Substitutions in a minibinder against an Immunity protein 63 domain-containing protein

The target was an Immunity protein 63 domain-containing protein from Actinomycetota.

Target sequence: MRRTTPDPELDALERRAHAIGERIGAPRAAYPPFGTRLDAGYPNVDRRDGAWVWEVHERGRLLEHRTTRDEDEILYWIFVDVTRWMGQEWARGRPSYAPDTRVTWAGRILELLADLEPRWLERFLREEDSWLSTVRWPDGPPDPYGGSWARRVRRRLRGPRSPPG

Starting binder sequence: MEERKRELWEEMKKKYREILERAAGKADPEGVEEMRELLKKPPSEVVVRKANLIGNSMYLDGLVEEEEYAELQKLVNEYLE

Every structure here was predicted, and every outcome came from scoring a predicted interface, with nothing measured.

Candidate 1. N77D scored below the starting design, which remained the parent. Binder Asn77, in helix 4, had hydrogen-bonded to the backbone of target Ala29. Aspartate has a similar shape but carries a negative charge and lacks the amide donor. The candidate could not be placed reliably on the target, so the cause stayed uncertain.

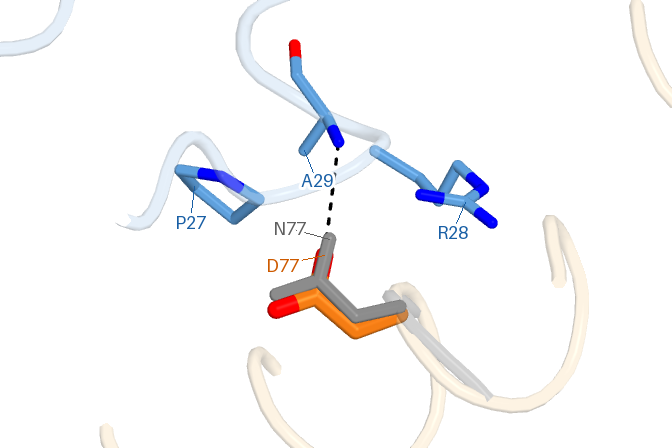
N77D beside target Pro27, Arg28 and Ala29, with the old side chain gray, the new one orange and target residues blue. Only one of the repeated predictions is pictured each time, with dashes for its possible hydrogen bonds; the text counts only contacts that most of the models share.

Candidate 2. R49M + V76L + L80W was strongly disfavored by the calculation and gave no dependable pose. Binder Arg49, in helix 3, had hydrogen-bonded to the backbone of target Tyr31 and lain against Pro33 and Leu38. Binder Leu80 had rested on target Arg28 and Ala29, while Val76 only grazed Ala29. Methionine cannot donate arginine's hydrogen bond and tryptophan may have been too bulky, but these effects were not separated.

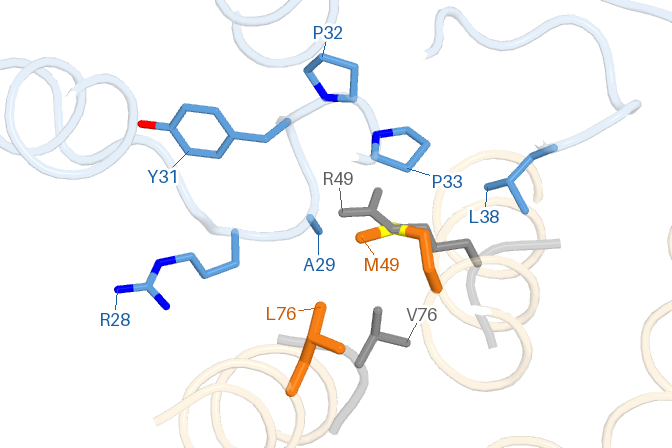
R49M and V76L with target Ala29, Tyr31, Pro33 and Leu38.

Candidate 3. E11R + L53M + N77Q scored far below the parent, and its placement was uncertain. Binder Glu11 had no stable target contact, whereas Leu53 had packed against target Tyr42 and Asn77 had bonded to the Ala29 backbone. Longer, more flexible side chains may have fitted those sites poorly.

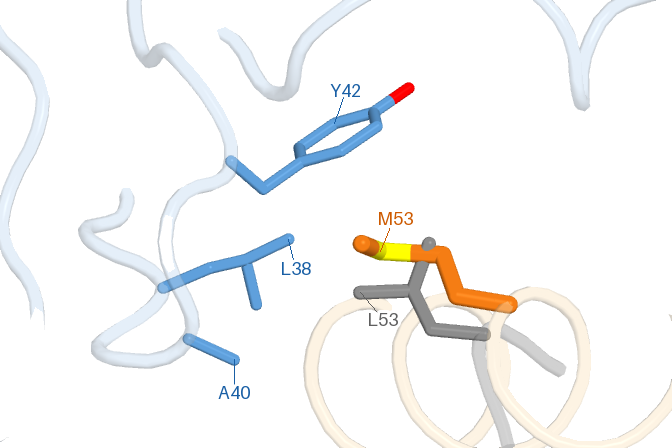
L53M near target Leu38, Ala40 and Tyr42.

Candidate 4. E66K scored far above the parent and was carried forward. Binder position 66, in helix 4, only brushed target Gly93 with either side chain. Elsewhere, binder Leu53 and Asn56 gained packing against target Trp85, and binder Tyr59 gained a backbone hydrogen bond to target Arg92. The charge reversal may have acted at longer range, but the local contact did not explain the gain.

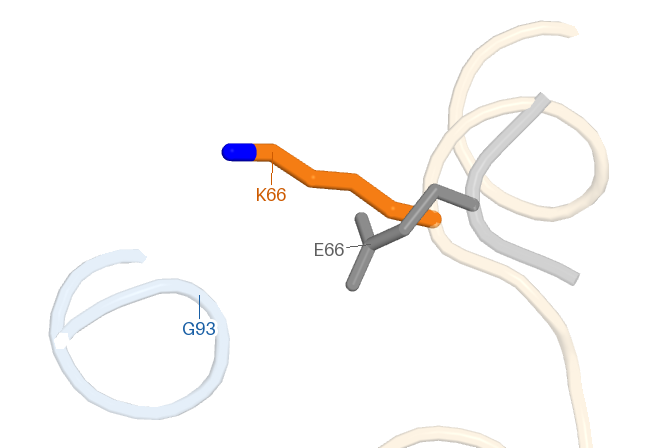
E66K beside target Gly93.

Candidate 5. N77D, now alongside Lys66, was predicted to be harmless, scoring about level with the parent, and was not kept. Binder Asn77 had hydrogen-bonded to the backbone of target Arg28 and Ala29, and Asp77 preserved this while adding packing against Pro27. The contrast with candidate 1 suggested that tolerance of aspartate depended on the rest of the binder.

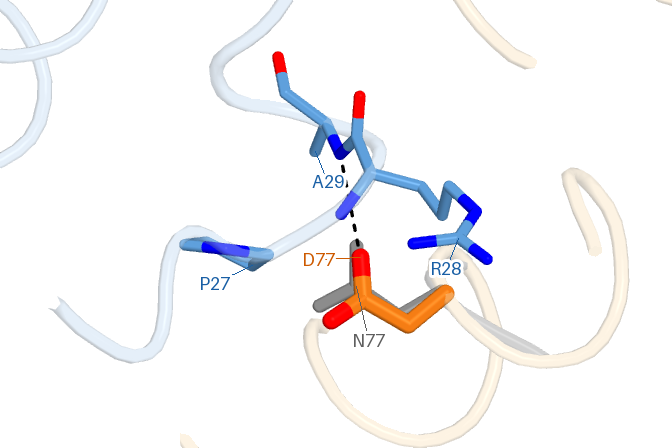
N77D with target Pro27, Arg28 and Ala29.

Candidate 6. K5R + Q73E + Y79W was favored by the calculation and became the parent. Binder positions 5 and 79 made no lasting target contact before or after. Binder Gln73 had lightly touched target Ala29, Trp85 and Glu89, and Glu73 put a like charge near Glu89, normally a liability. Meanwhile binder Glu45 gained a hydrogen bond to target Thr36, and binder Val46 lost its packing against target Leu38. Contacts at the substituted sites did not account for the improvement.

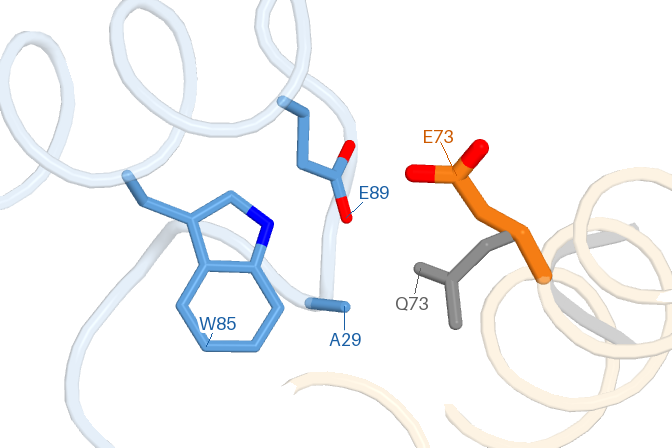
Q73E near target Ala29, Trp85 and Glu89.

Candidate 7. N56F + L80V + E81V was expected to hurt badly and left no reliable pose. Binder Asn56 had packed against target Trp85 and hydrogen-bonded to Glu89, a bond phenylalanine cannot make. Binder Leu80 had contacted target Arg28 and Ala29, and the terminal Glu81 had leaned on Arg28. The shorter valines may also have failed to reach the target.

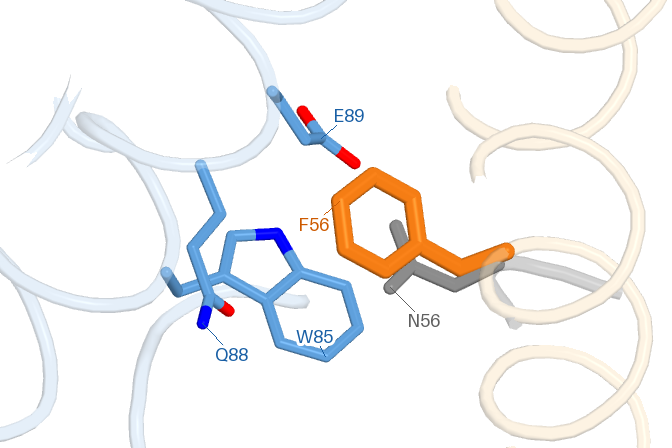
N56F laid onto the parent's pose, with target Trp85, Gln88 and Glu89.

Candidate 8. A70S was predicted to be neutral, and the parent stood. Neither alanine nor serine at this helix 4 position made steady contact with the target, which plausibly left the added hydroxyl with little to influence.

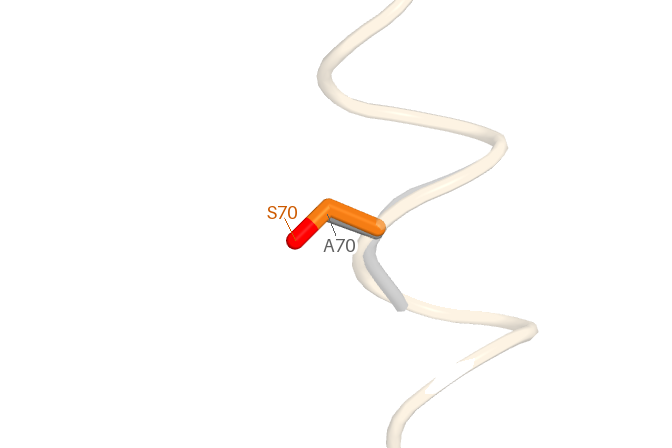
A70S, with no target residue close enough to draw.

Candidate 9. R49Y was predicted to be very harmful, and the binder could no longer be positioned with confidence. This substitution isolated binder Arg49, with its bond to the target Tyr31 backbone and its packing against Pro33 and Leu38. Tyrosine can both pack and donate a hydrogen bond, but its rigid, neutral ring probably could not match arginine's geometry or charge.

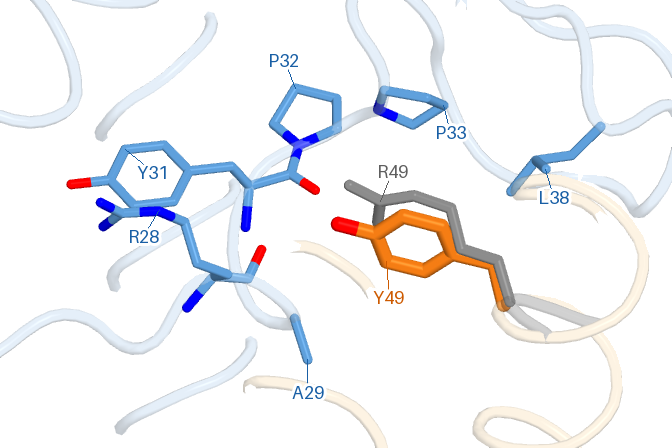
R49Y laid onto the parent's pose, with target Tyr31, Pro33 and Leu38.

Candidate 10. E30D + L53I + E73H fell far below the parent, without a trustworthy pose. Binder Glu30, in helix 2, had formed a salt bridge with target Arg59, which the shorter aspartate may have missed. Binder Leu53 had packed against target Tyr42 and Trp85, where isoleucine's different branching may have fitted badly. Any relief from removing the Glu73 charge near target Glu89 did not rescue the combination.

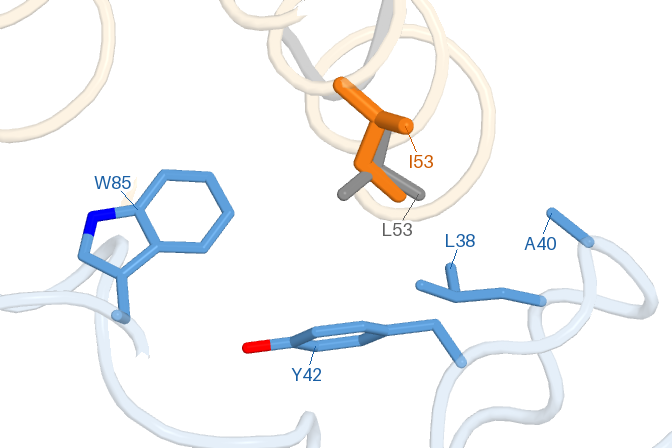
L53I laid onto the parent's pose, with target Leu38, Ala40, Tyr42 and Trp85.

Candidate 11. N56R + E73Q + N77D was predicted to be helpful and became the parent. Binder Arg56 kept Asn56's packing against target Trp85 and added hydrogen bonds to that residue's backbone and to Gln88. Where asparagine had hydrogen-bonded to target Glu89, arginine packed against it and formed a salt bridge. Restoring binder Gln73 removed the like charge near Glu89. Binder Asp77 retained the bonds to the target Arg28 and Ala29 backbone and added packing against Pro27 and Arg28. Better charge matching around Glu89 was a plausible reason, although no substitution could be credited alone.

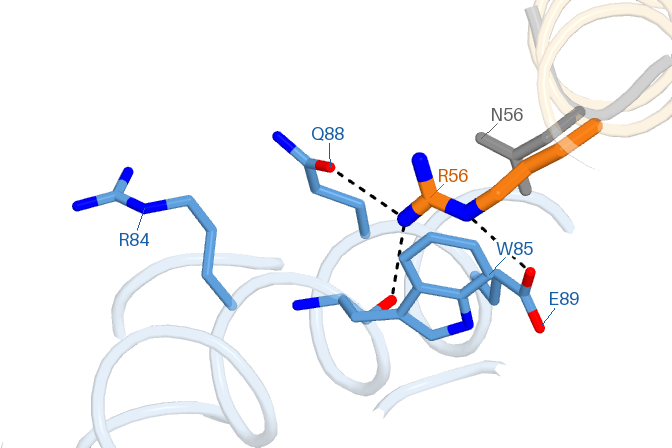
N56R with target Arg84, Trp85, Gln88 and Glu89.

Candidate 12. R49V was heavily disfavored, and no convincing complex emerged. Valine's side chain cannot reproduce the hydrogen bond from binder Arg49 to the target Tyr31 backbone, and it was probably too short to cover Pro33 and Leu38. As with tyrosine, the loss of a long, flexible, positive side chain seemed the likely cause.

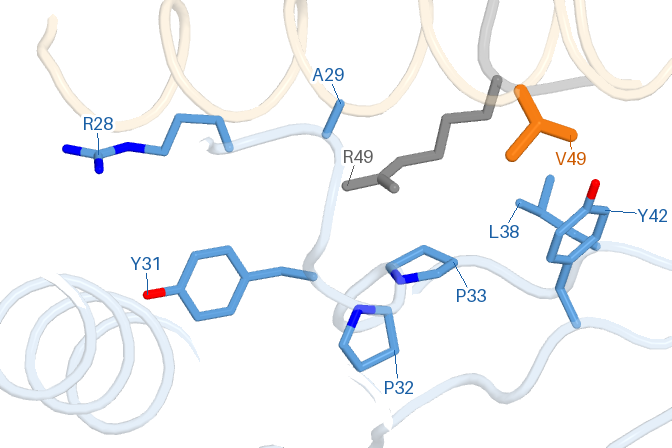
R49V near target Tyr31, Pro33, Leu38 and Tyr42.

Candidate 13. E45D + L53K + E81Q scored far below the parent. Binder Glu45 had bonded to and packed against target Thr36, whereas Asp45 merely grazed Met1, Pro33 and Thr36. Binder Lys53 still met target Tyr42 and gained a hydrogen bond to the Ala40 backbone, but lost leucine's packing against Trp85. Binder position 81 only skimmed target Arg28 either way. The new bond apparently did not offset the losses at Thr36 and Trp85.

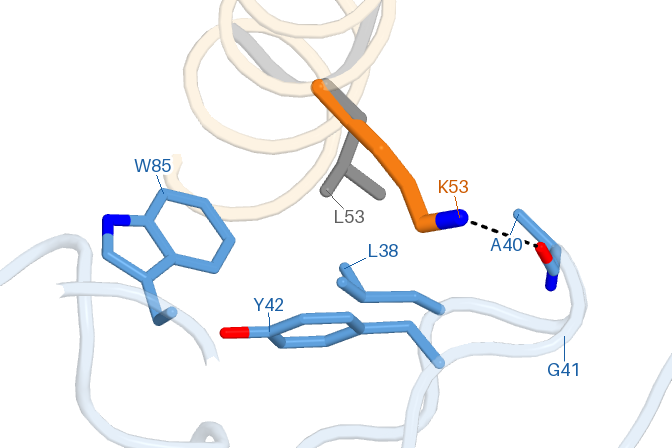
L53K with target Ala40, Tyr42 and Trp85.

Candidate 14. D77F was expected to hurt greatly. Binder Phe77 lay against target Arg28 and Ala29 but lacked aspartate's hydrogen bonds to their backbone, and the pose shifted. Binder Lys50 gained packing against target Leu38, and binder Tyr59 gained packing and a hydrogen bond with target Glu89. However, binder Arg49 and Arg56 lost their bonds to the target backbone, and Leu53 came away from target Trp85. A small polar residue at 77 thus seemed to help align the whole interface.

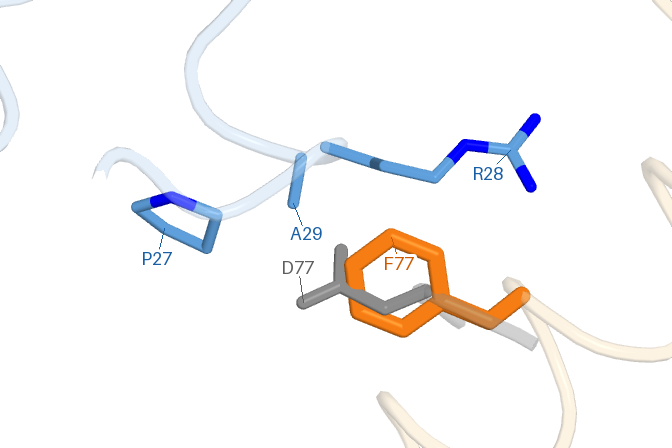
D77F beside target Pro27, Arg28 and Ala29.

Candidate 15. The calculation strongly disfavored E45P + V46L + L60A and left its pose unresolved. Binder Glu45 had bonded to target Thr36, Val46 had brushed target Thr36 through Leu38, and Leu60 had packed against target Glu89 and Arg92. Proline removed the carboxylate and may have disturbed helix 3, while alanine offered much less packing surface. Their separate effects were unknown.

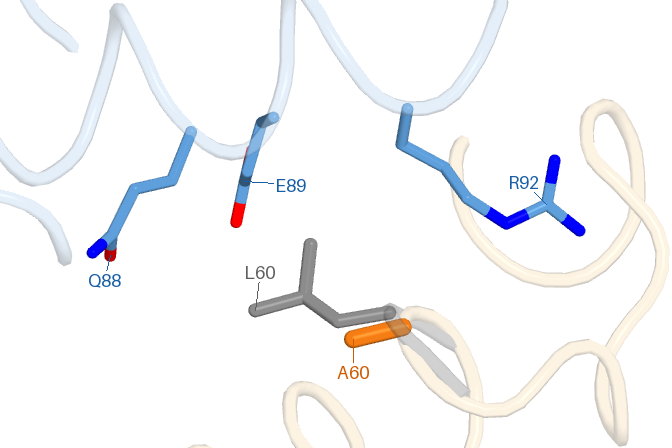
L60A laid onto the parent's pose, with target Gln88, Glu89 and Arg92.

Candidate 16. R49F + R56F + G62W was predicted to be severely harmful and had no credible placement. Phenylalanine could replace neither the bond from binder Arg49 to target Tyr31 nor the polar network from binder Arg56 to target Trp85, Gln88 and Glu89. Binder Gly62 had only grazed target Arg92, though tryptophan may have strained its loop.

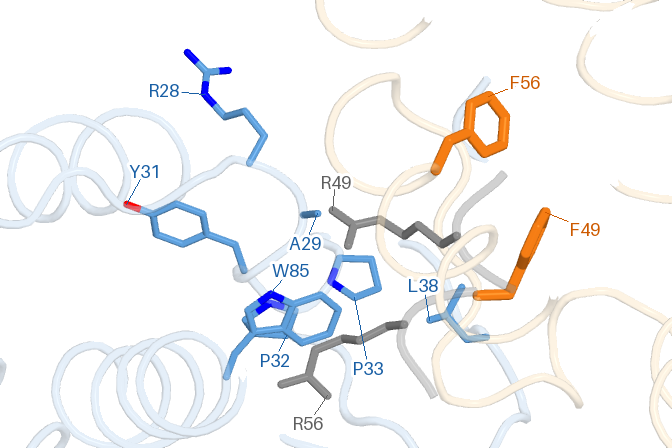
R56F and R49F laid onto the parent's pose, with target Tyr31, Pro33, Leu38 and Trp85.

Candidate 17. E45A scored below the parent and was not kept. Binder Glu45 had hydrogen-bonded to and rested against target Thr36, while Ala45 held no persistent contact. This single substitution suggested that reaching Thr36 was useful in its own right.

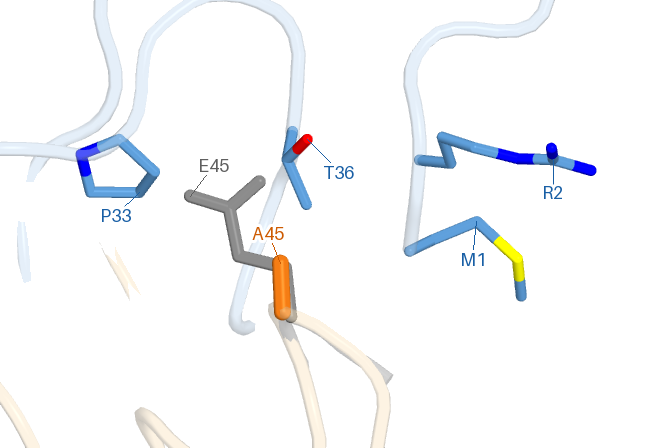
E45A near target Met1, Arg2, Pro33 and Thr36.

The best design was candidate 11, which carried K5R + N56R + E66K + N77D + Y79W relative to the start. It scored far above the starting binder, and its interface was predicted with confidence.

Final binder sequence: MEERRRELWEEMKKKYREILERAAGKADPEGVEEMRELLKKPPSEVVVRKANLIGRSMYLDGLVEKEEYAELQKLVDEWLE

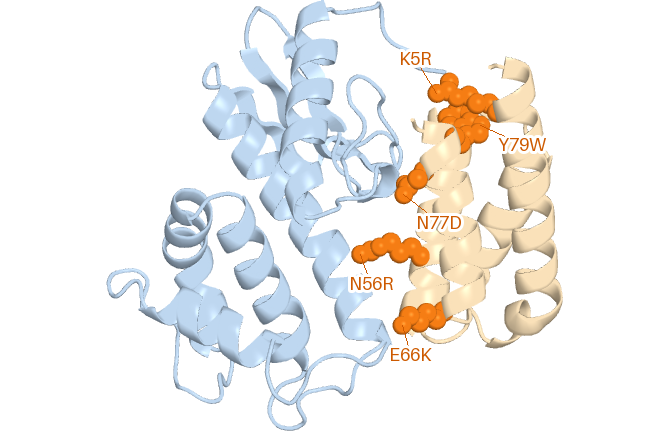
The final complex, with the target pale blue, the binder pale orange and side chains that differ from the start as orange spheres.

Against this target, the predictions favored polar anchors supported by hydrophobic packing along binder helices 3 and 4. Single substitutions supported arginine at 49 for the target Tyr31 backbone, aspartate or asparagine at 77 for the Arg28 and Ala29 backbone, and glutamate at 45 for Thr36. Lysine at 66 was strongly preferred to glutamate despite minimal contact. Evidence from combinations was less direct, but pointed to arginine at 56 facing target Trp85, Gln88 and Glu89, leucine at 53 against Tyr42 and Trp85, and leucines at 60 and 80 for packing. The final model also kept binder Glu30 paired with target Arg59, and the untested binder Tyr59 and Tyr69 against target Arg92 and Glu89, respectively. The calculation disfavored replacing the polar anchors with aromatic or small nonpolar side chains, as well as every combination that altered Leu53, Leu60 or Leu80.